# A helical minibinder against acireductone dioxygenase

The starting design was a helical minibinder of 91 residues that lay with its first helix across the surface of its target, an acireductone dioxygenase from Opisthokonta. The structures and binding outcomes described here all come from computer models, and none was measured in an experiment.

Target sequence: MVEAWLYNEEDPSDQREPHRYSPNRPVSMDELDVLGVLRWAIHPSEPDAVARVEQICKDREYKNQDVIIISKEKLPNYEEKLKTFFTEHMHEDEEIRYLLEGSGYFDVRSPGDQWIRIALKAGEMIILPAGMYHRFTLDSTNYLKCQRLFKEDPKWTPLNRSEETDKNSYRTSYVEAFIKTAA

Starting binder sequence: VLSLASLARLRRAMYFFSVAKIRLRRARRRRRGDDDDDEEAAALAEYRRRKRELQAEFRRFVRKLEEAGRSSEASELVERFEEKYDITLPR

Here is the predicted structure of the unmutated complex.
């Protein structure tokens, strides 16, 4: 299963470094659950890996997919795209990524608006709900290959965090459900 | 004390219902120039399904509050929920 920790914003190192506090401040899977982050562990080498992914797609109505390789050799405009991926944004649809090879980080916001860093590696799938502010980076290995999954006719245009995006109905729906609902 | 798993279930149900409402509104706007009822009918069916699911999950959450001895919080939550989502929860 994925590993998560609070991102140390005082750490000036490269975005691809872990940015852990010393000592580390781990974030539990239950804490990710209450923020709406869904996760699976499906190693590509498992005999049933394809069938398990297909069942998730069936259950969640993911209709389209592609595969992307993020590396200096394979991604056109690599350095510019890395900066774009790391700009805080949301979508009006779920973001679904299944790592086939390599590793990387997804950062999401805590209820206190602090970054939580989620480390993914090969065999791990993550789903971020519509309206959740997030960003993505490679880690220091500078490589991953992932399957991207999409609903029918999705809206994938990133909406950067701003006062205007804060008013978006998907954003306000996310906040109402996952931030403002108290136990 | 309620578990985070219980809270997460309720939050997901609330989220899915809210998204279904947005999608139904979008489907209705898109149709004003077309006579395709299938998209709106599917969005309405999804809206109704998510509403039933939210009612069930909310009742489950309220029951857990009551079992934990937090009945006044349960009553306040029911009142706010029914107003916010314009639904009635059977007892």
């Amino acid at each position: 299963m994925v590993e998560a920790w609070l991102y140390n914003e005082e750490d000036p190192s490269d975005q691809r470094e872990p940015h852990r506090y010393s000592p580390n401040r781990p974030v539990s899977m239950d804490e990710l659950d209450v923020l709406g982050v869904l996760r699976w562990a499906i190693h590509p080498s498992e005999p049933d890996a394809v069938a398990r992914v297909e069942q998730i797609c069936k259950d969640r109505e993911y209709k389209n997919q592609d595969v992307i390789i993020i590396s200096k050799e394979k991604l056109p405009n690599y350095e510019e795209k890395l900066k774009t991926f790391f700009t805080e944004h949301m979508h009006e649809d779920e973001e679904i990524r299944y790592l086939l090879e390599g590793s990387g980080y997804f950062d999401v916001r805590s209820p206190g608006d602090q970054w939580i860093r989620i480390a993914l590696k090969a065999g791990e799938m993550i789903i971020l709900p519509a309206g959740m502010y997030h960003r993505f980076t490679l880690d220091s290995t500078n490589y991953l290959k992932c399957q991207r999954l999409f609903k029918e006719d999705p809206k994938w245009t990133p909406l950067n965090r701003s006062e205007e995006t804060d008013k978006n109905s998907y954003r306000t729906s996310y906040v109402e459900a996952f931030i403002k609902t108290a136990a | 004390v309620l578990s985070l798993a219980s809270l997460a279930r309720l939050r997901r149900a609330m989220y899915f219902f809210s998204v279904a409402k947005i999608r139904l509104r979008r489907a209705r706007r898109r149709r004003r120039g077309d006579d395709d009822d299938d998209e709106e009918a599917a969005a309405l069916a999804e809206y109704r399904r998510r509403k039933r699911e939210l009612q069930a999950e909310f009742r489950r959450f309220v029951r857990k509050l009551e079992e934990a001895g937090r009945s006044s919080e349960a009553s306040e939550l029911v009142e706010r929920f029914e107003e916010k989502y314009d639904i009635t929860l059977p007892r």

Near the beginning of that first helix, the binder's Leu4, Leu7 and Ala8 gathered around Val34, on a target helix that also carries Asp30 and Asp33. Further along, the binder's Arg11, Met14, Tyr15, Val19 and Ile22 followed the end of the target chain, a helix running from Ser169 to Lys180 and the short tail after it. The binder's Arg23 formed a salt bridge with the target's Asp93, and its Arg26 lay near the target's Lys155. From the binder's third helix, Lys84 reached over to the target's Glu176.

Each variant was built on the running best, initially this design, and compared with it.

## Helix 1 against the target's helices

The first variant, M14L/R23P, was a far poorer predicted binder, and it was dropped. The binder's Met14 had rested against the target's Ala177 and Thr181, while its Arg23 had paired with the target's Asp93 despite the nearby positive charge of Lys151. The variant could not be placed reliably on the target. Proline is a natural suspect, since it removes the charge and disrupts backbone hydrogen bonding within a helix, but the substitutions came together and leucine may share the blame.

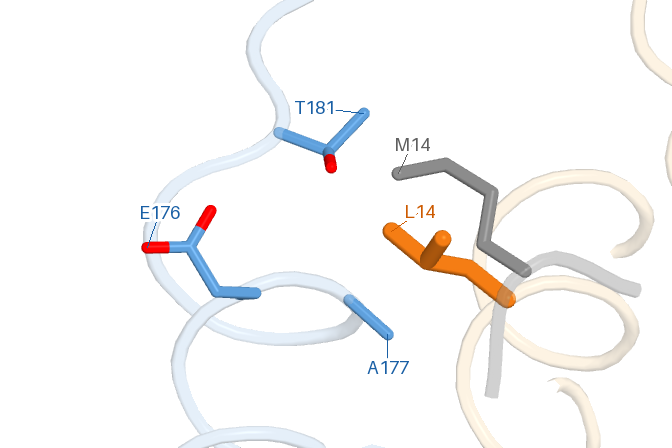
M14L is shown with the variant laid onto the earlier design's pose, the old side chain in gray, the new one in orange and the target's Glu176, Ala177 and Thr181 in blue. In every panel, a dashed line is a polar contact in that particular model; a bond that most other predictions lack is treated as absent in the text.

L4A also made a much poorer predicted binder and was discarded. The binder's Leu4 had lain against the target's Asp30 and Val34, and with alanine there the model found no convincing arrangement of the complex. A methyl group covers much less surface than a leucine side chain, so this end of the helix probably depended on that hydrophobic bulk.

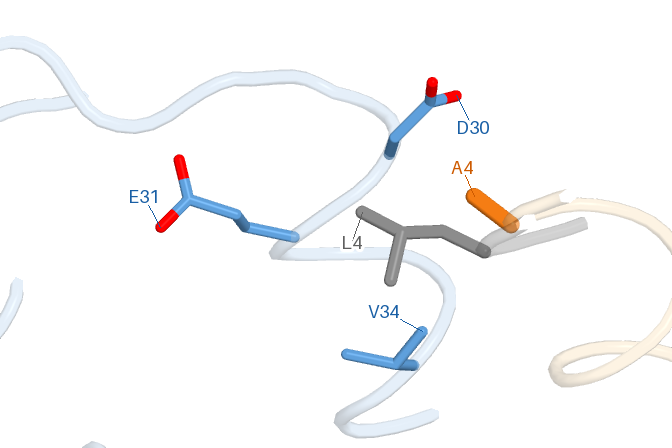
Binder substitution L4A is shown beside the target's Asp30, Glu31 and Val34.

With R11K, predicted binding was about the same, and the running best kept its arginine. The binder's Arg11 had donated hydrogen bonds to the backbone of the target's Val34, Phe178 and Thr181 while lying along Ala177, Phe178 and Thr181. Lysine reproduced all of this and also leaned against Val34. Both side chains carry a positively charged donor on a long stalk, which suits exposed backbone carbonyls, and in this setting either seemed to serve.

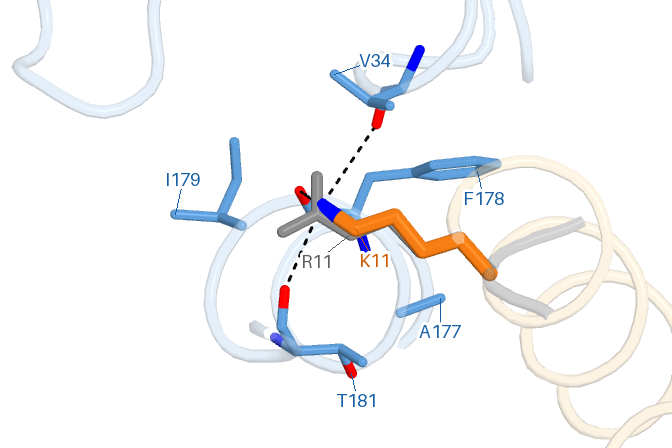
R11K is shown among the target's Val34, Ala177, Phe178, Ile179 and Thr181.

A8V likewise left predicted binding essentially unchanged and was not retained. Valine at binder position 8 touched the target's Asp33 and Val34, just as alanine had. Elsewhere the binder's Arg12 gained a salt bridge with the target's Asp33, while its Arg30 came close to the like charge of the target's Lys155. There was apparently room for a slightly larger side chain, but no clear reward for it.

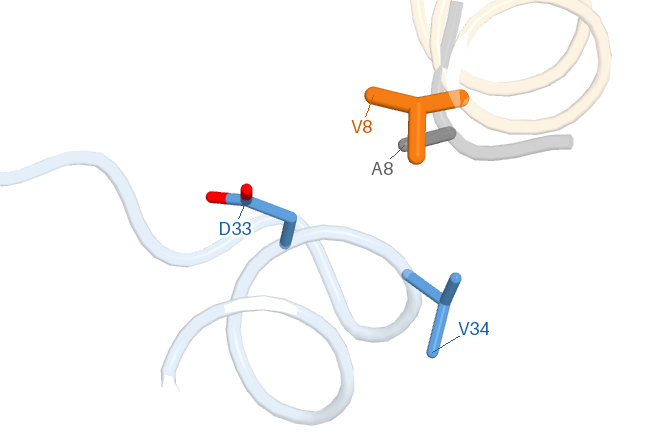
A8V is shown next to the target's Asp33 and Val34.

The I22Q variant was a far poorer predicted binder and was set aside. The binder's Ile22 had sat against Ser169 and Tyr170, at the beginning of the target's terminal helix, and the glutamine version had no dependable docking position. A compact hydrocarbon is a good neighbour for a tyrosine ring. A flexible, polar amide probably fitted less well and would have been costly to shield from water.

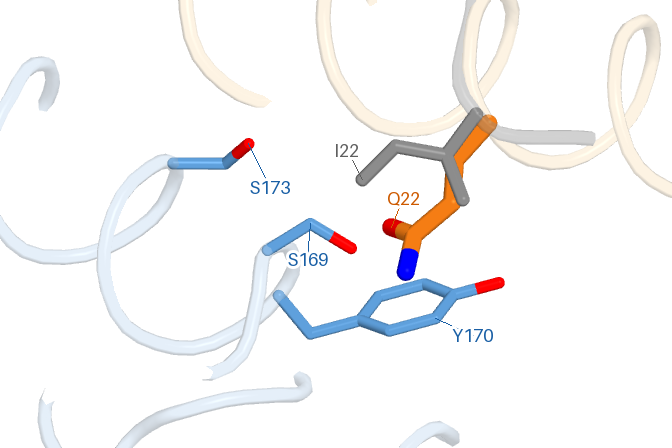
I22Q is shown near the target's Ser169, Tyr170 and Ser173, with the variant laid onto the earlier design's pose.

F16L produced a much poorer predicted binder too, leaving the starting design as the running best. The binder's Phe16 had only grazed the target's Arg60 and Glu94, yet with leucine the placement of the whole binder became uncertain. Such faint contacts do not explain the loss. The ring may have supported the binder's own fold, although that is conjecture.

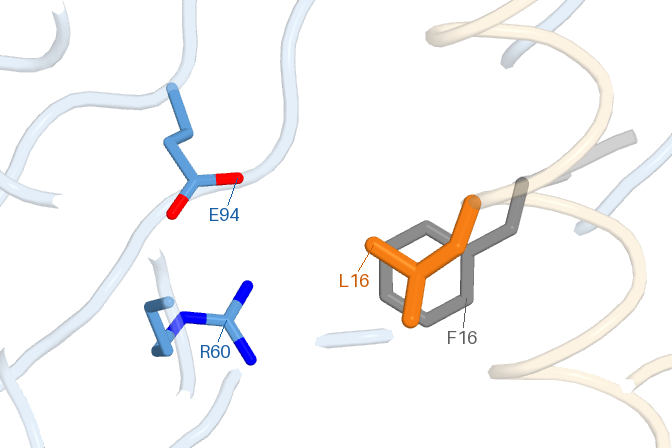
F16L is shown with the target's Arg60 and Glu94.

## Around Tyr170 and Lys155

R26E gave a better predicted binder and became the running best. The binder's Arg26 had placed a positive charge close to the target's Lys155. Glutamate turned that pairing into a salt bridge, and it also lay against the target's Tyr170 and hydrogen bonded to it. There were some electrostatic costs, as the new carboxylate was near the target's Glu92 and the binder's Arg23 now approached Lys155. Exchanging a repulsion for an attraction, with the tyrosine engaged as well, evidently outweighed them.

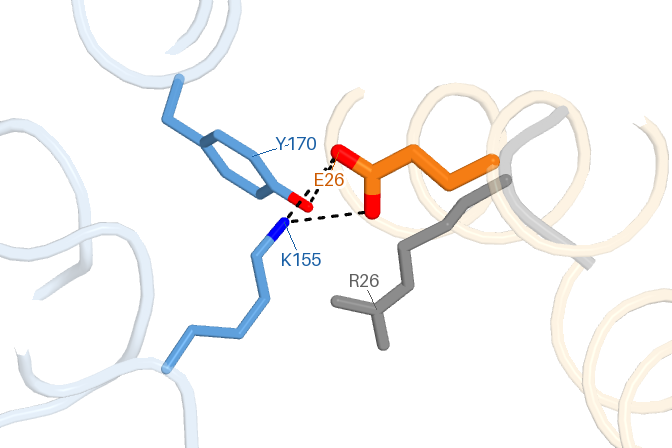
R26E is shown with the target's Lys155 and Tyr170.

On this new background, I22V was neither a better nor a poorer predicted binder, so isoleucine stayed. Valine preserved the contacts with the target's Ser169 and Tyr170, and the binder's Ser18 came to touch and hydrogen bond with the target's Ser173. Set beside the glutamine result, this suggested that a branched, nonpolar side chain mattered more at binder position 22 than its exact length.

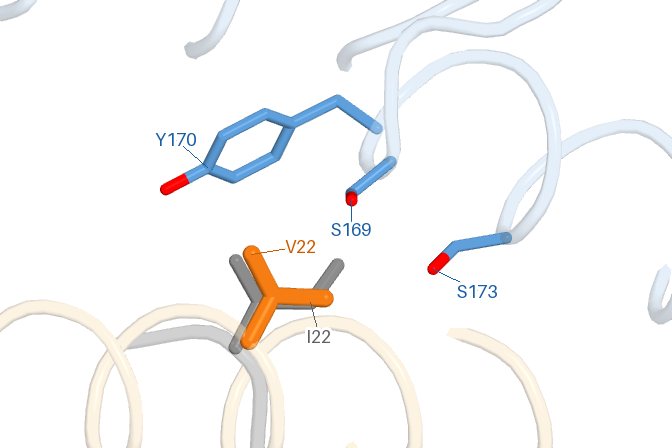
I22V is shown beside the target's Ser169, Tyr170 and Ser173.

## The target's terminal helix and the binder's supporting helices

R11V yielded a poorer predicted binder and was not kept. Valine at binder position 11 still touched the target's Ala177, Phe178 and Thr181, but it no longer reached Val34 and could make none of arginine's hydrogen bonds to the backbone. The neighbours adjusted as well: the binder's Leu7 moved from the target's Ala183 to Ala182, and its Tyr15 lost close contact with the target's Ala130. Nonpolar contact alone did not seem to replace the polar anchoring.

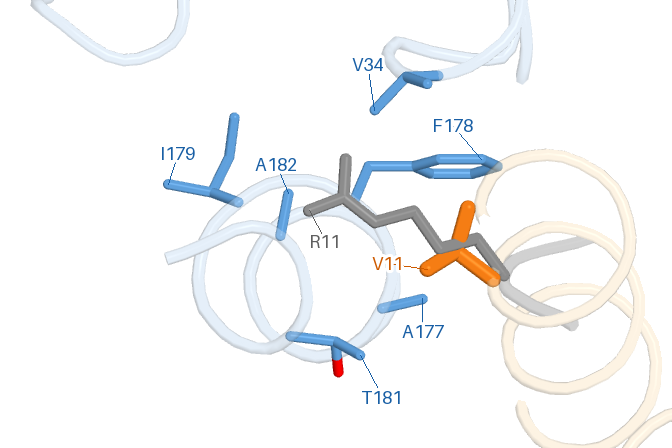
R11V is shown among the target's Val34, Ala177, Phe178, Ile179, Thr181 and Ala182.

The paired substitutions E46K/K84R made a better predicted binder, and both joined R26E in the running best. Glu46, in the binder's second helix, had made no consistent contact with the target. Lysine there formed a salt bridge with the target's Glu61, although it also came near the target's Lys151. In the binder's third helix, Lys84 had been contributing only a salt bridge to the target's Glu176, and arginine kept that bridge while settling more closely against the glutamate. The binder's Leu7 lost touch with the target's Ala183. Either substitution could plausibly have helped, but neither was tested alone, so the gain belongs to the pair.

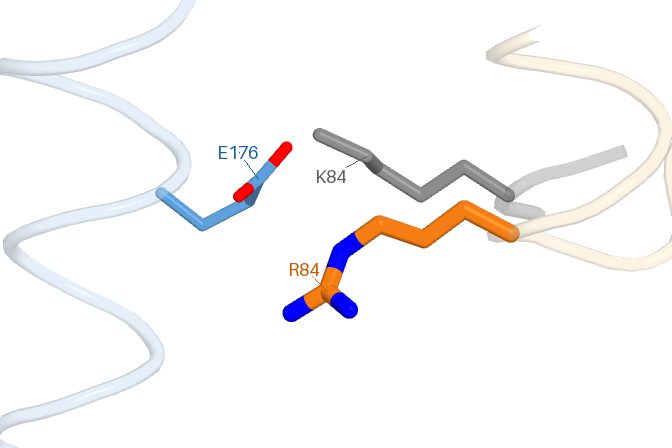
The K84R substitution of this pair is shown with the target's Glu176.

M14H was a better predicted binder than that design and was carried forward in turn. Methionine at binder position 14 had simply rested on the target's Ala177 and Thr181. Histidine lay against Glu176 and Ala177 and formed a hydrogen bond to Thr181. Around it, the binder's Leu10 came into contact with the target's Thr181 and its Arg11 gained a hydrogen bond to the backbone of the target's Ile179, while its Val19 drew away from the target's Tyr170. An imidazole offers both a flat surface and polar nitrogens, a combination that probably suited this partly polar patch.

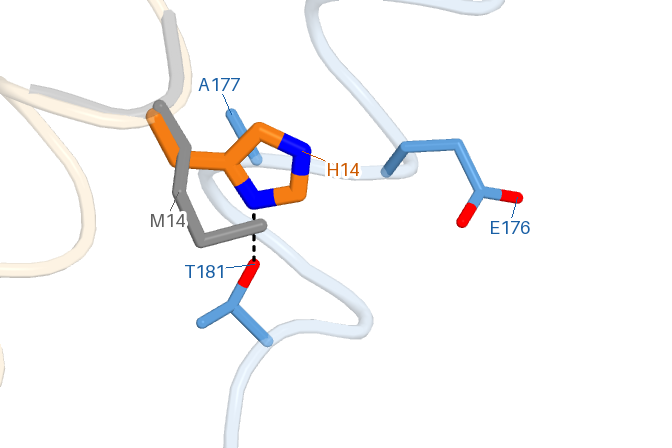
M14H is shown against the target's Glu176, Ala177 and Thr181.

R11K, made again on this running best, was now a poorer predicted binder and was rejected. Arginine had been hydrogen bonding to the backbone of the target's Val34, Phe178, Ile179 and Thr181. Lysine held on to the bonds with Phe178 and Thr181, but merely touched Val34 and lost the bond to Ile179. The binder's Phe61 also shifted from the target's Ala182 to Ala183. The likely reading is that lysine could match the earlier network, whereas the expanded one needed arginine's broad guanidinium group. A substitution that is neutral in one background need not remain so in another.

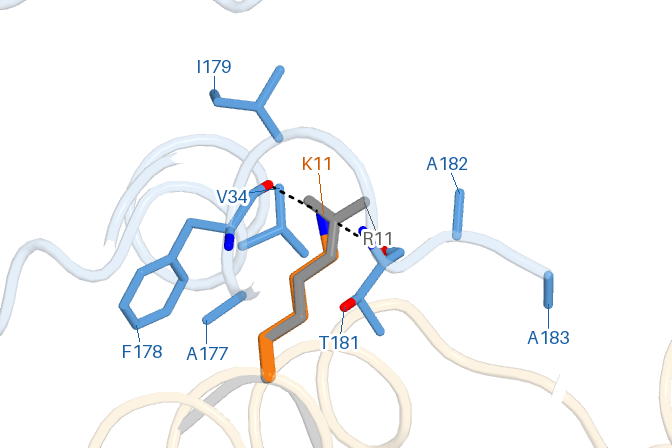
R11K is shown with the target's Val34 and its terminal residues Ala177, Phe178, Ile179, Thr181, Ala182 and Ala183.

D34G made no appreciable difference to predicted binding and was left out. The binder's Asp34, in its second helix, had no lasting contact with the target, and neither did the glycine that replaced it. Removing a charge away from the interface seemed to matter little.

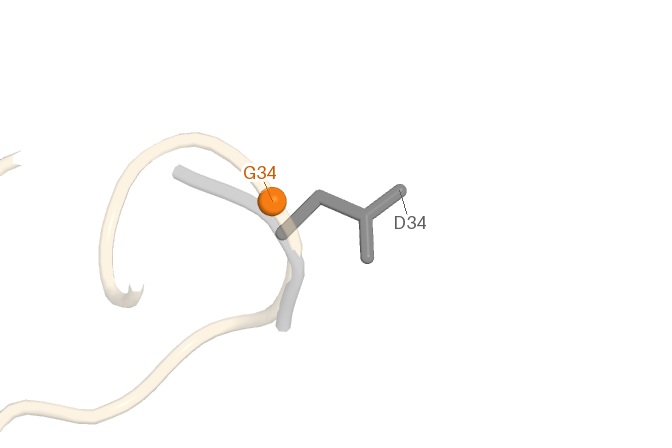
D34G is shown on the binder, with no target residue close enough to be drawn.

R11A resulted in a far poorer predicted binder, and arginine again stayed. Alanine at binder position 11 still touched the target's Phe178 and Thr181, but the backbone hydrogen bonds and the contact with Ala177 were gone. The binder's Arg12 came against the target's Leu38, while its Phe61 lost the target's Ala182. Giving up both the hydrogen bond donors and most of the side chain's bulk probably explains the size of the loss.

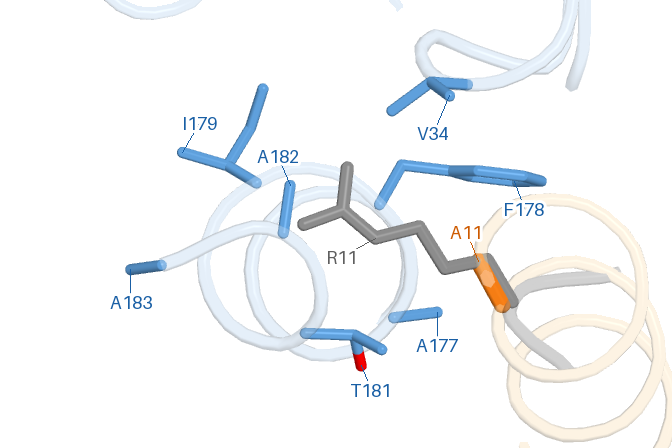
R11A is shown facing the target's Val34, Ala177, Phe178, Ile179, Thr181, Ala182 and Ala183.

## Helix 1 at Val34 and Tyr170

A8V/I22V was about as good a predicted binder as the running best, and neither substitution was adopted. The binder's Val8 kept alanine's contacts with the target's Asp33 and Val34, and its Val22 kept isoleucine's contacts with the target's Ser169 and Tyr170. The binder's Ser18 again met the target's Ser173. These conservative substitutions, each neutral alone on an earlier background, were also neutral together.

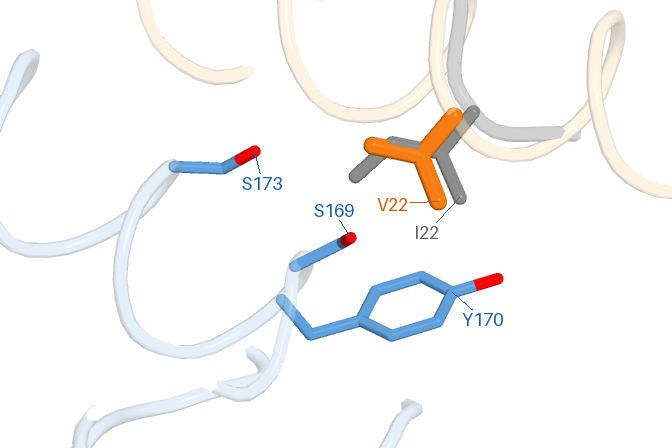
The I22V substitution of this pair is shown with the target's Ser169, Tyr170 and Ser173.

## The whole interface

The best design overall carried M14H/R26E/E46K/K84R. It was a far better predicted binder than the starting design, and its interface was modelled with confidence.

Final binder sequence: VLSLASLARLRRAHYFFSVAKIRLREARRRRRGDDDDDEEAAALAKYRRRKRELQAEFRRFVRKLEEAGRSSEASELVERFEERYDITLPR

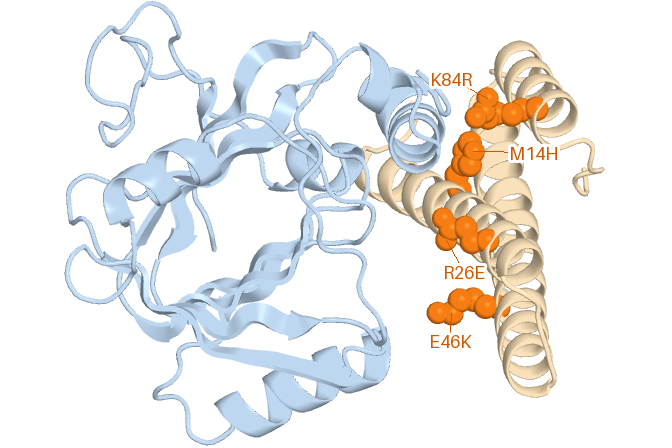
The whole final complex is shown with the target in pale blue, the binder in pale orange and the side chains that differ from the start as orange spheres.

For this target, the predictions favor a helix held by nonpolar contacts at separated points. Binder position 4 wants leucine's bulk against the target's Val34, and position 22 wants isoleucine or valine against the target's Tyr170, while position 8 accepts alanine or valine. Between them, arginine is preferred at position 11 to bond with the backbone of the target's Val34 and terminal residues, and histidine at position 14 to engage the target's Thr181. The binder's Tyr15, never varied, adds contact with the target's Pro129 and Phe178.

Around that core, the predictions favor complementary charges: glutamate at binder position 26 for the target's Lys155 and Tyr170, with the binder's Arg23 left in place for the target's Asp93. The binder's Lys46 and Arg84, facing the target's Glu61 and Glu176, are supported as a pair. The models argue against shortening the binder's Leu4 or Arg11, putting glutamine at position 22, or exchanging Phe16 for leucine, however marginal its contacts look. Proline within the binding helix is also best avoided, though its effect was never isolated.